# Substitutions in an antibody Fv against FlaF

The target is flagellar biosynthesis regulatory protein FlaF from a Rhodospirillaceae bacterium: MTPVQGYNKANFVTSSERQLEAQALTHVALLMNQALIANDRDALVGMVTLNNRLWLFFYSQIESKQVILPPDVEKNIVNLVAYIMKVAPMAFSGDVNTIRSLVSINHHIAAGLSEGPADDARPSESATLSVGLSA

The starting Fv, numbered sequentially along each chain: VH: QVQLKQSGPGLVAPSQSLSITCTVSGFSLRFNFISWVRQPPGKGLEWLGVIWAEDYGLYNSALKSRLTISKDNSKSQVFLKMNSLQSEDTARYYCASHNSFFGGMDYWGQGTSVTVSA VL: DVLMTQSPLSLPVSLGDQASISCRSSQSLLFFNGNNFLEWYLQKPGQSPKLLIYKASNRFSGVPNRFSGSGSGTDFTLKISRVEAEDLGVYYCFQDLHMPPTFGGGTKLEIK

Co-folded model of the target and the binder:
């Protein structure tokens, strides 16, 4: 076991670090949207990059079995990550519809984290984000 | 355990092409990303690019016309290809993985020393 | 591109000394809630770079307590409270908030 993997496991359970990473979804969505409105291509590339990093981190927690989710929820999260990675070239090129889709995804997941599992449109997405690790 | 192992030629003739393979283990390459960094002898580190999808990456603008980064998720391999090599491309080339949203390049390959003979 | 300026370029020390290395960025690296996307790397002679500090002040796993990072926004400092022989090498700061990611020019920590 490498020091990095030991570090990630040791920090997995801190609720303040989980909350910080969960809050990042809303902030990255805001910055992507602001960059889109301002026509700021450098900012847009940077914020889409941060969004990709955040979602890849969430996926790594599922893949490493540090998070056990209901099968339907896990499949939905994996599909979202796959979508985000697949559309990355269009997002980096500044495609408006793609950027708005990424913003919407982040807002829906963040809303589930803030209000709990009252949203029946996206069951249990908040569970994945609440167990995400800060590293 | 996470490892990045590099392979590729060490001596390259001018105007030829460089190809380096970075083989990863200990994590899934499918939804992780790898950056490439080089270091000319006695000089500092230069970021070359990052790979997001199997045939899509972002590149250092100075090298963009000559540089291609790609990956094969099923083989857990990332590839660096660079054309039209010149003596200034003599350097040690590293691949490195990113571990989290707030973290940096936590795992590095051993590096591949590339000499472009004059 | 974000310019990362390190000082000094060379830092001769005696073993046991304190060392302080400065890094300044041309744009703010502050994200939200006080988090800065600033990392420090050490490259010992003949080795690959190794991550020391992330988020400006968080030590990477296995990094001794004598290393500490501080700063926010555009000004950052790496301190070594008591330099040991294994600390010798070149230190690089690095930002990856703004694309493209960029390294500082390096600071060589060496024996007087």
């Amino acid at each position: 076991m490498t020091p990095v993997q030991g570090y990630n496991k040791a920090n997995f359970v801190t609720s303040s670090e989980r909350q910080l990473e969960a809050q990042a979804l809303t902030h990255v969505a805001l910055l992507m949207n602001q960059a889109l409105i301002a026509n700021d291509r450098d900012a847009l590339v940077g914020m889409v990059t941060l969004n990709n990093r955040l979602w890849l981190f969430f996926y790594s927690q599922i893949e490493s079995k540090q998070v056990i989710l209901p099968p339907d929820v896990e499949k939905n999260i994996v599909n979202l990550v796959a979508y985000i990675m697949k559309v990355a070239p269009m997002a980096f090129s500044g495609d408006v519809n793609t950027i708005r889709s990424l913003v919407s995804i982040n807002h829906h997941i963040a809303a589930g984290l803030s209000e709990g599992p009252a949203d029946d449109a996206r069951p249990s997405e908040s569970a994945t984000l609440s167990v995400g690790l800060s590293a | 355990q996470v490892q990045l192992k590099q392979s590729g030629p060490g001596l390259v003739a001018p105007s030829q092409s460089l190809s380096i393979t970075c083989t990863v283990s200990g994590f899934s390459l499918r939804f992780n990303f790898i950056s490439w960094v080089r270091q000319p002898p006695g000089k500092g580190l230069e970021w070359l690019g990052v790979i997001w999808a199997e045939d899509y990456g972002l590149y250092n603008s100075a090298l963009k016309s000559r540089l291609t980064i790609s990956k094969d998720n099923s083989k857990s391999q990332v590839f660096l290809k660079m054309n039209s090599l010149q003596s200034e491309d003599t350097a040690r080339y590293y691949c490195a993985s990113h571990n989290s949203f707030f973290g940096g390049m936590d795992y590095w390959g051993q590096g591949t020393s590339v000499t472009v003979s004059a | 591109d974000v310019l990362m300026t390190q000082s000094p370029l060379s830092l001769p020390v005696s073993l046991g000394d304190q060392a302080s290395i400065s890094c300044r960025s041309s744009q703010s690296l502050l994200f939200f809630n006080g988090n800065n996307f600033l990392e420090w790397y050490l490259q010992k002679p003949g080795q690959s770079p190794k991550l020391l500090i992330y988020k400006a002040s968080n030590r990477f796993s296995g990094v001794p307590n004598r290393f500490s990072g501080s700063g926010s926004g555009t000004d950052f400092t790496l301190k070594i409270s008591r330099v040991e022989a294994e600390d010798l090498g070149v230190y690089y700061c690095f930002q990856d908030l703004h694309m493209p990611p960029t390294f500082g020019g390096g600071t060589k920590l060496e024996i007087k």

All structures and outcomes here are computed predictions, not measurements.

## Step 1: heavy-chain p.Tyr56Leu; light-chain p.Leu97Phe, p.Pro101Tyr

Do these substitutions help or harm binding?

Result: They help, by prediction. Heavy-chain Leu56 keeps target Pro89 and Phe92 and adds Ala88. The larger light-chain Phe97 reaches target Met47 besides Leu50, and light-chain Tyr101 hydrogen-bonds to target Arg53, where proline makes no lasting contact. Any could contribute, and all enter the parent sequence, the design on which each step builds.

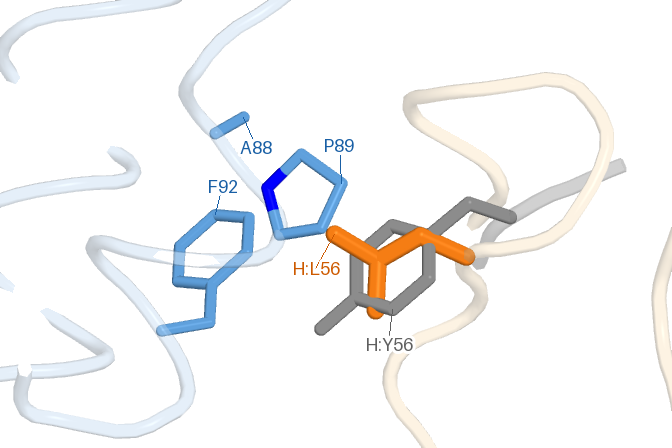
Heavy-chain p.Tyr56Leu, old side chain gray and new orange, with target Ala88, Pro89 and Phe92 in blue. Only one of the repeated predictions is pictured each time, with dashes for its possible hydrogen bonds; the text goes by what most predictions agree on, which may be fewer bonds.

## Step 2: heavy-chain p.Ser28Tyr, p.Phe31Val; light-chain p.Phe31Asn

Is there any binding penalty?

Result: Yes, a large predicted one, with no reliable placement on FlaF. In the parent sequence, heavy-chain Ser28 grazes target Glu63, heavy-chain Phe31 meets target Leu56, Tyr59 and Val81, and light-chain Phe31 covers target His27 and Val28. Removing both rings plausibly sacrifices hydrophobic packing.

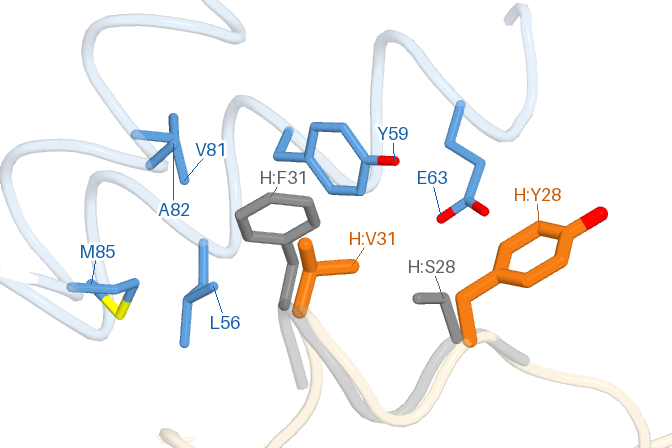
Heavy-chain p.Phe31Val and p.Ser28Tyr, overlaid on the earlier pose, with target Leu56, Tyr59, Glu63 and Val81.

## Step 3: heavy-chain p.Phe31Leu, p.Leu56Phe; light-chain p.Tyr101Phe

Gain, loss or no change?

Result: A large predicted loss. Heavy-chain residue 31 trades target Leu56 and Val81 for Ser60 and Glu63, while heavy-chain residue 56 keeps its partners. Light-chain Phe101 lacks the hydroxyl that bonds to target Arg53, a plausible cause, though never tested alone.

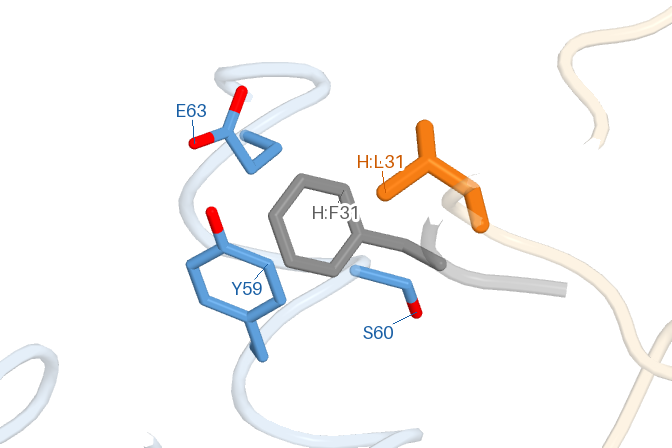
Heavy-chain p.Phe31Leu, the old binder overlaid on the new pose, with target Tyr59, Ser60 and Glu63.

## Step 4: light-chain p.Phe32Tyr

Is this substitution an upgrade?

Result: No, a severe predicted downgrade. Light-chain Phe32 lies against target Gln23, Ala24 and His27, whereas tyrosine yields no convincing complex. Only a hydroxyl differs, suggesting that this helical surface lacks room or a bonding partner for it.

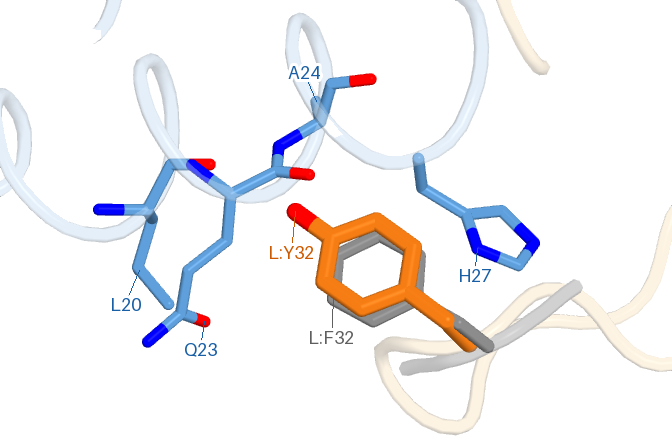
Light-chain p.Phe32Tyr with target Leu20, Gln23, Ala24 and His27.

## Step 5: heavy-chain p.Trp52Gln, p.Ser100Phe, p.Phe101Ile

Would these raise or lower binding?

Result: They are expected to lower it sharply, leaving the pose uncertain. Beforehand, heavy-chain Trp52 spans target Thr49, Asn52, Arg53, Leu56 and Phe92. Heavy-chain Ser100 and Phe101 share target Phe57, with Phe101 also covering Leu50, Arg53 and Leu54. Extra bulk beside a branched isoleucine may distort this loop.

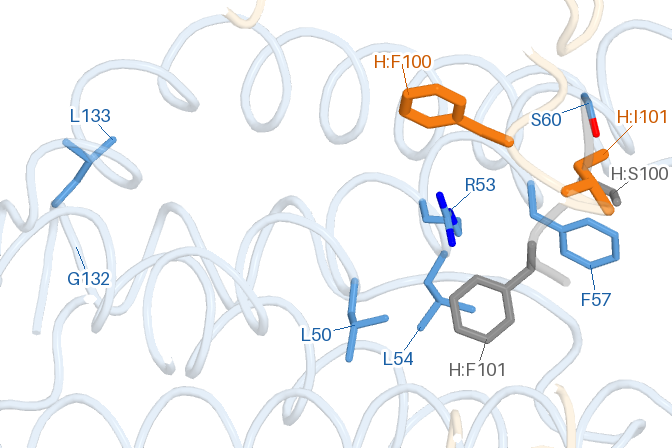
Heavy-chain p.Phe101Ile and p.Ser100Phe with target Leu50, Arg53, Leu54 and Phe57.

## Step 6: light-chain p.Asn33Met

Does this make the binder less effective?

Result: No, it is predicted to be far more effective. Asparagine only brushes target Leu133, while the longer, nonpolar methionine rests on the target's terminal Ala135. Contacts with target Ala24 and Gly46 lapse elsewhere, so packing hardly explains the gain's size. Light-chain Met33 joins the parent sequence.

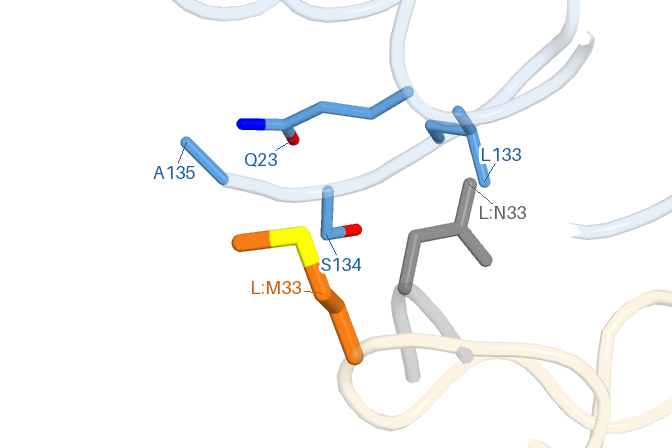
Light-chain p.Asn33Met with target Gln23, Leu133, Ser134 and Ala135.

## Step 7: light-chain p.Phe97Trp

Does this help or harm binding?

Result: It greatly harms predicted binding. Light-chain Phe97 nestles among target Leu31, Met47 and Leu50, but tryptophan gives no dependable pose. This nonpolar patch accepts leucine and phenylalanine, so the indole is probably too large.

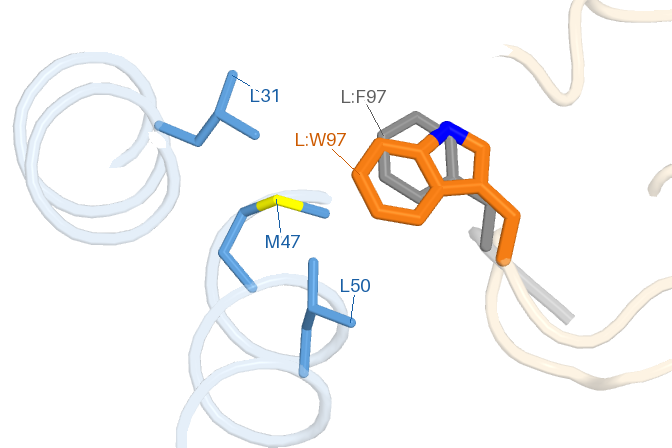
Light-chain p.Phe97Trp with target Leu31, Met47 and Leu50.

## Step 8: heavy-chain p.Leu58Glu, p.Phe102Val; light-chain p.Phe37Trp

Do these carry a binding penalty?

Result: Yes, a steep computed one, and the complex is unresolved. Previously, heavy-chain Leu58 contacts target Val45 and Phe92, heavy-chain Phe102 the target's tail, and light-chain Phe37 target Leu50 and Arg53. Placing charged glutamate against a hydrophobic patch may be costly, as may either size change.

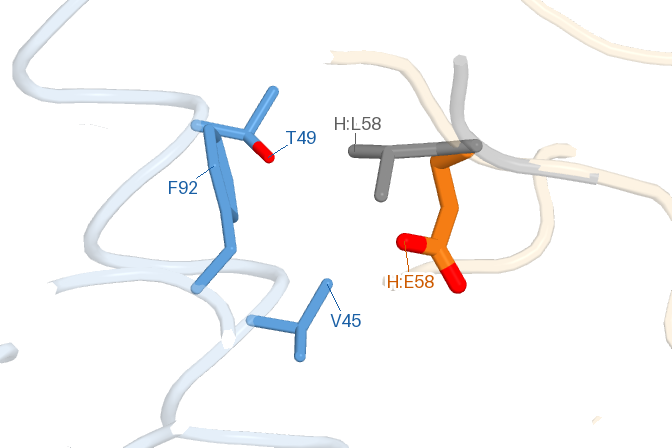
Heavy-chain p.Leu58Glu, overlaid on the earlier pose, with target Val45, Thr49 and Phe92.

## Step 9: heavy-chain p.Ser100Gly, p.Phe101Leu; light-chain p.Asn35Leu

Is this a gain, a loss or neither?

Result: A large modelled loss. Both heavy-chain positions release target Phe57, and Leu101 also loses target Leu50 while retaining Arg53 and Leu54. Light-chain residue 35 gives up target Leu133 and a hydrogen bond to Ser134, merely skimming Leu20. The smaller heavy-chain side chains probably cover the helix less well.

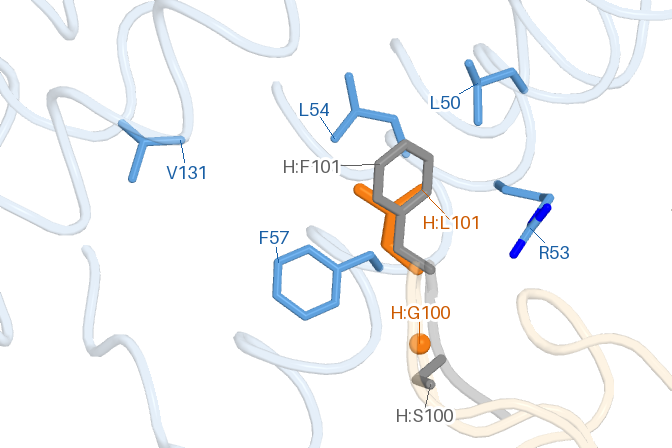
Heavy-chain p.Phe101Leu and p.Ser100Gly with target Leu50, Arg53, Leu54 and Phe57.

## Step 10: heavy-chain p.Phe33Tyr; light-chain p.Phe37Tyr, p.Lys55Met

Is this combination an upgrade?

Result: No, a major predicted downgrade, without a trustworthy pose. Both original phenylalanines touch target Arg53, and light-chain Lys55 hydrogen-bonds to the backbone of target Gly132. Added hydroxyls might crowd the arginine, and methionine lacks lysine's donor group.

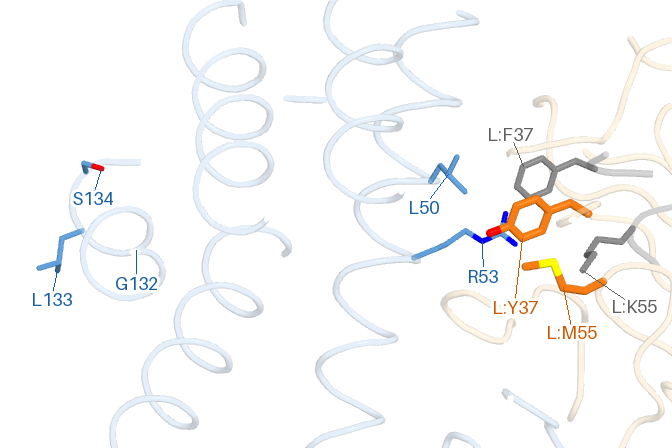
Light-chain p.Phe37Tyr and p.Lys55Met with target Leu50, Arg53 and Gly132.

## Step 11: heavy-chain p.Ser100Tyr, p.Phe101Leu; light-chain p.Asp96Arg

Should binding rise or fall?

Result: It is expected to fall steeply, and no clear binding mode emerges. Light-chain Asp96 forms a salt bridge with target Arg53, so reversing its charge likely brings repulsion. The heavy-chain substitutions may also disturb packing on target Phe57.

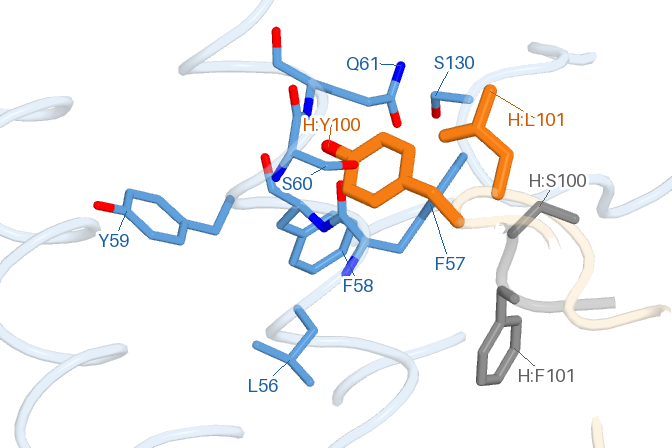
Heavy-chain p.Phe101Leu and p.Ser100Tyr, overlaid on the earlier pose, with target Leu56, Phe57 and Ser60.

## Step 12: light-chain p.Asn35Ser

Does this render the binder less effective?

Result: No, about equally effective by prediction, and the parent sequence keeps asparagine. The shorter serine loses target Leu133 and the hydrogen bond to the Ser134 backbone. These contacts seem dispensable, which points toward the heavy-chain substitutions in step 9.

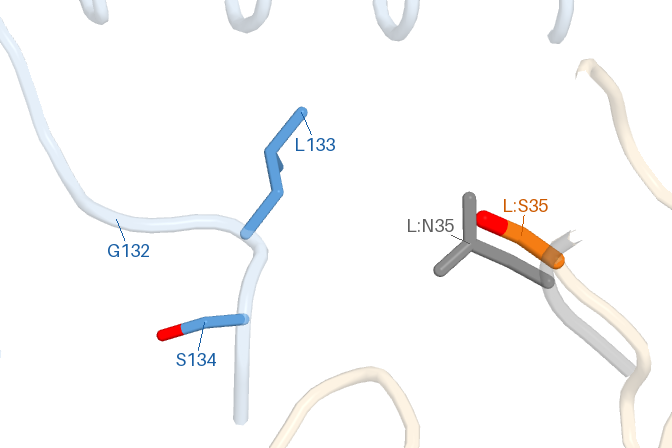
Light-chain p.Asn35Ser with target Gly132, Leu133 and Ser134.

## Step 13: light-chain p.Phe32Tyr, p.Lys55Tyr, p.Phe97Trp

Do these help or harm?

Result: They harm predicted binding badly, and the Fv cannot be placed reliably. Light-chain Tyr32, by target His27, and Trp97, by target Met47, are each damaging alone. Any cost of losing the lysine's bond to target Gly132 is therefore masked.

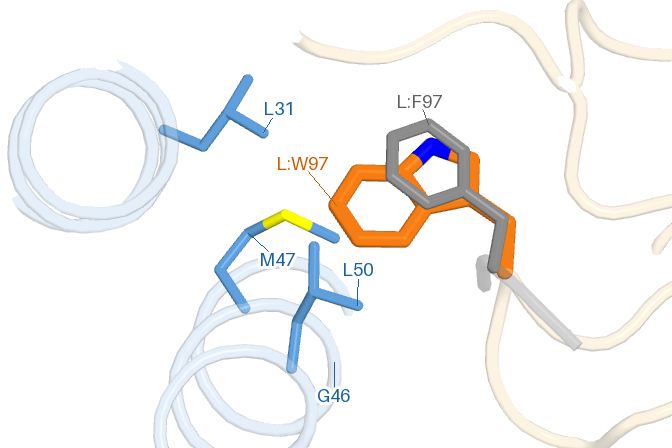
Light-chain p.Phe97Trp, overlaid on the earlier pose, with target Leu31, Met47 and Leu50.

## Step 14: heavy-chain p.Phe33Tyr, p.Phe101Trp; light-chain p.Met33Leu

Any binding penalty here?

Result: Yes, a predicted penalty. Heavy-chain Tyr33 adds a hydrogen bond to target Arg53, and heavy-chain Trp101 extends to target Ala24. However, heavy-chain Ser100 loses target Phe57, and light-chain residue 33 leaves target Ala135 to graze Gln23. Giving up the favorable methionine may outweigh the additions.

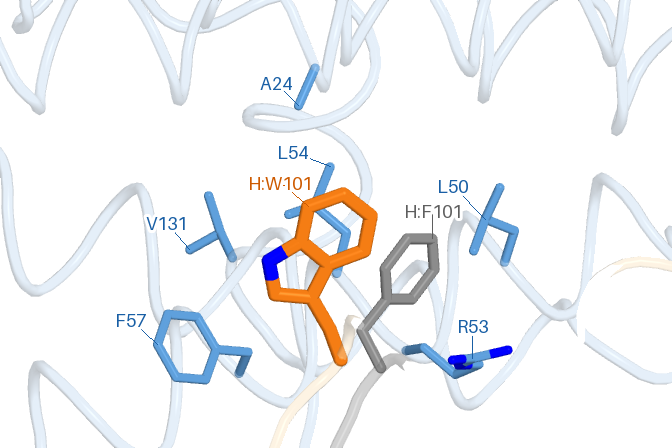
Heavy-chain p.Phe101Trp with target Ala24, Leu50, Arg53, Leu54 and Phe57.

## Step 15: heavy-chain p.Trp52Gln, p.Leu58Phe; light-chain p.Phe31Leu

Gain, loss or no change?

Result: A predicted gain, and all are kept. Heavy-chain Gln52 trades some of tryptophan's packing for hydrogen bonds to target Thr49 and Asn52, polar partners suited to an amide. Glutamine alone thus seems unlikely to explain step 5. Heavy-chain Phe58 retains target Val45 and Phe92. Light-chain Leu31 still covers target Ala24, His27 and Val28, but loses the ring's other partners and a backbone hydrogen bond. No substitution can be credited separately.

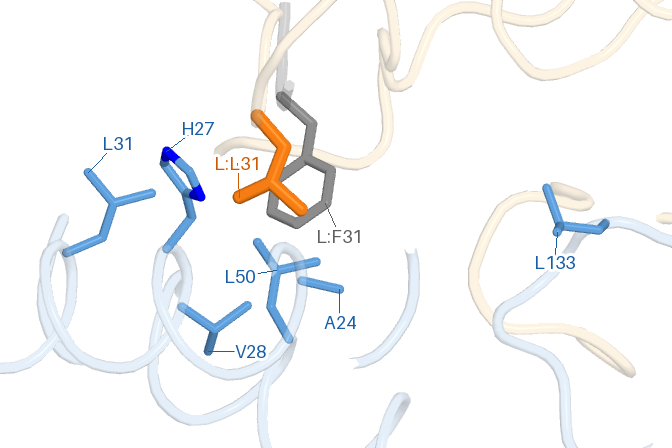
Light-chain p.Phe31Leu with target Ala24, His27, Val28, Leu31 and Leu50.

## What FlaF wants from a binder

The best design combines steps 1, 6 and 15 and is predicted to bind far better than the start: VH: QVQLKQSGPGLVAPSQSLSITCTVSGFSLRFNFISWVRQPPGKGLEWLGVIQAEDLGFYNSALKSRLTISKDNSKSQVFLKMNSLQSEDTARYYCASHNSFFGGMDYWGQGTSVTVSA VL: DVLMTQSPLSLPVSLGDQASISCRSSQSLLLFMGNNFLEWYLQKPGQSPKLLIYKASNRFSGVPNRFSGSGSGTDFTLKISRVEAEDLGVYYCFQDFHMPYTFGGGTKLEIK

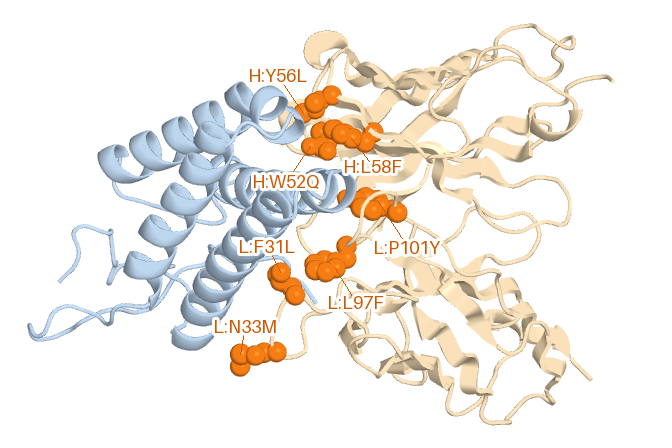
The final complex, target pale blue and binder pale orange, with substituted side chains as orange spheres.

The predictions favor surrounding target Arg53 with an acid at light-chain 96, a tyrosine hydroxyl at light-chain 101, and phenylalanines at heavy-chain 33 and 101. Nearby, they favor small serine at heavy-chain 100 and accept polar glutamine at heavy-chain 52.

Elsewhere the helices mostly suit nonpolar side chains: phenylalanine at light-chain 32, 37 and 97 and heavy-chain 31, leucine at heavy-chain 56, and either at heavy-chain 58 and light-chain 31. Light-chain Met33 is favored, although the final interface shows no steady contact for it.

The predictions argue directly against light-chain Tyr32 and Trp97. From combined substitutions only, they also discourage positive charge facing target Arg53, an acid beside target Phe92, and reshaping heavy-chain 100 and 101.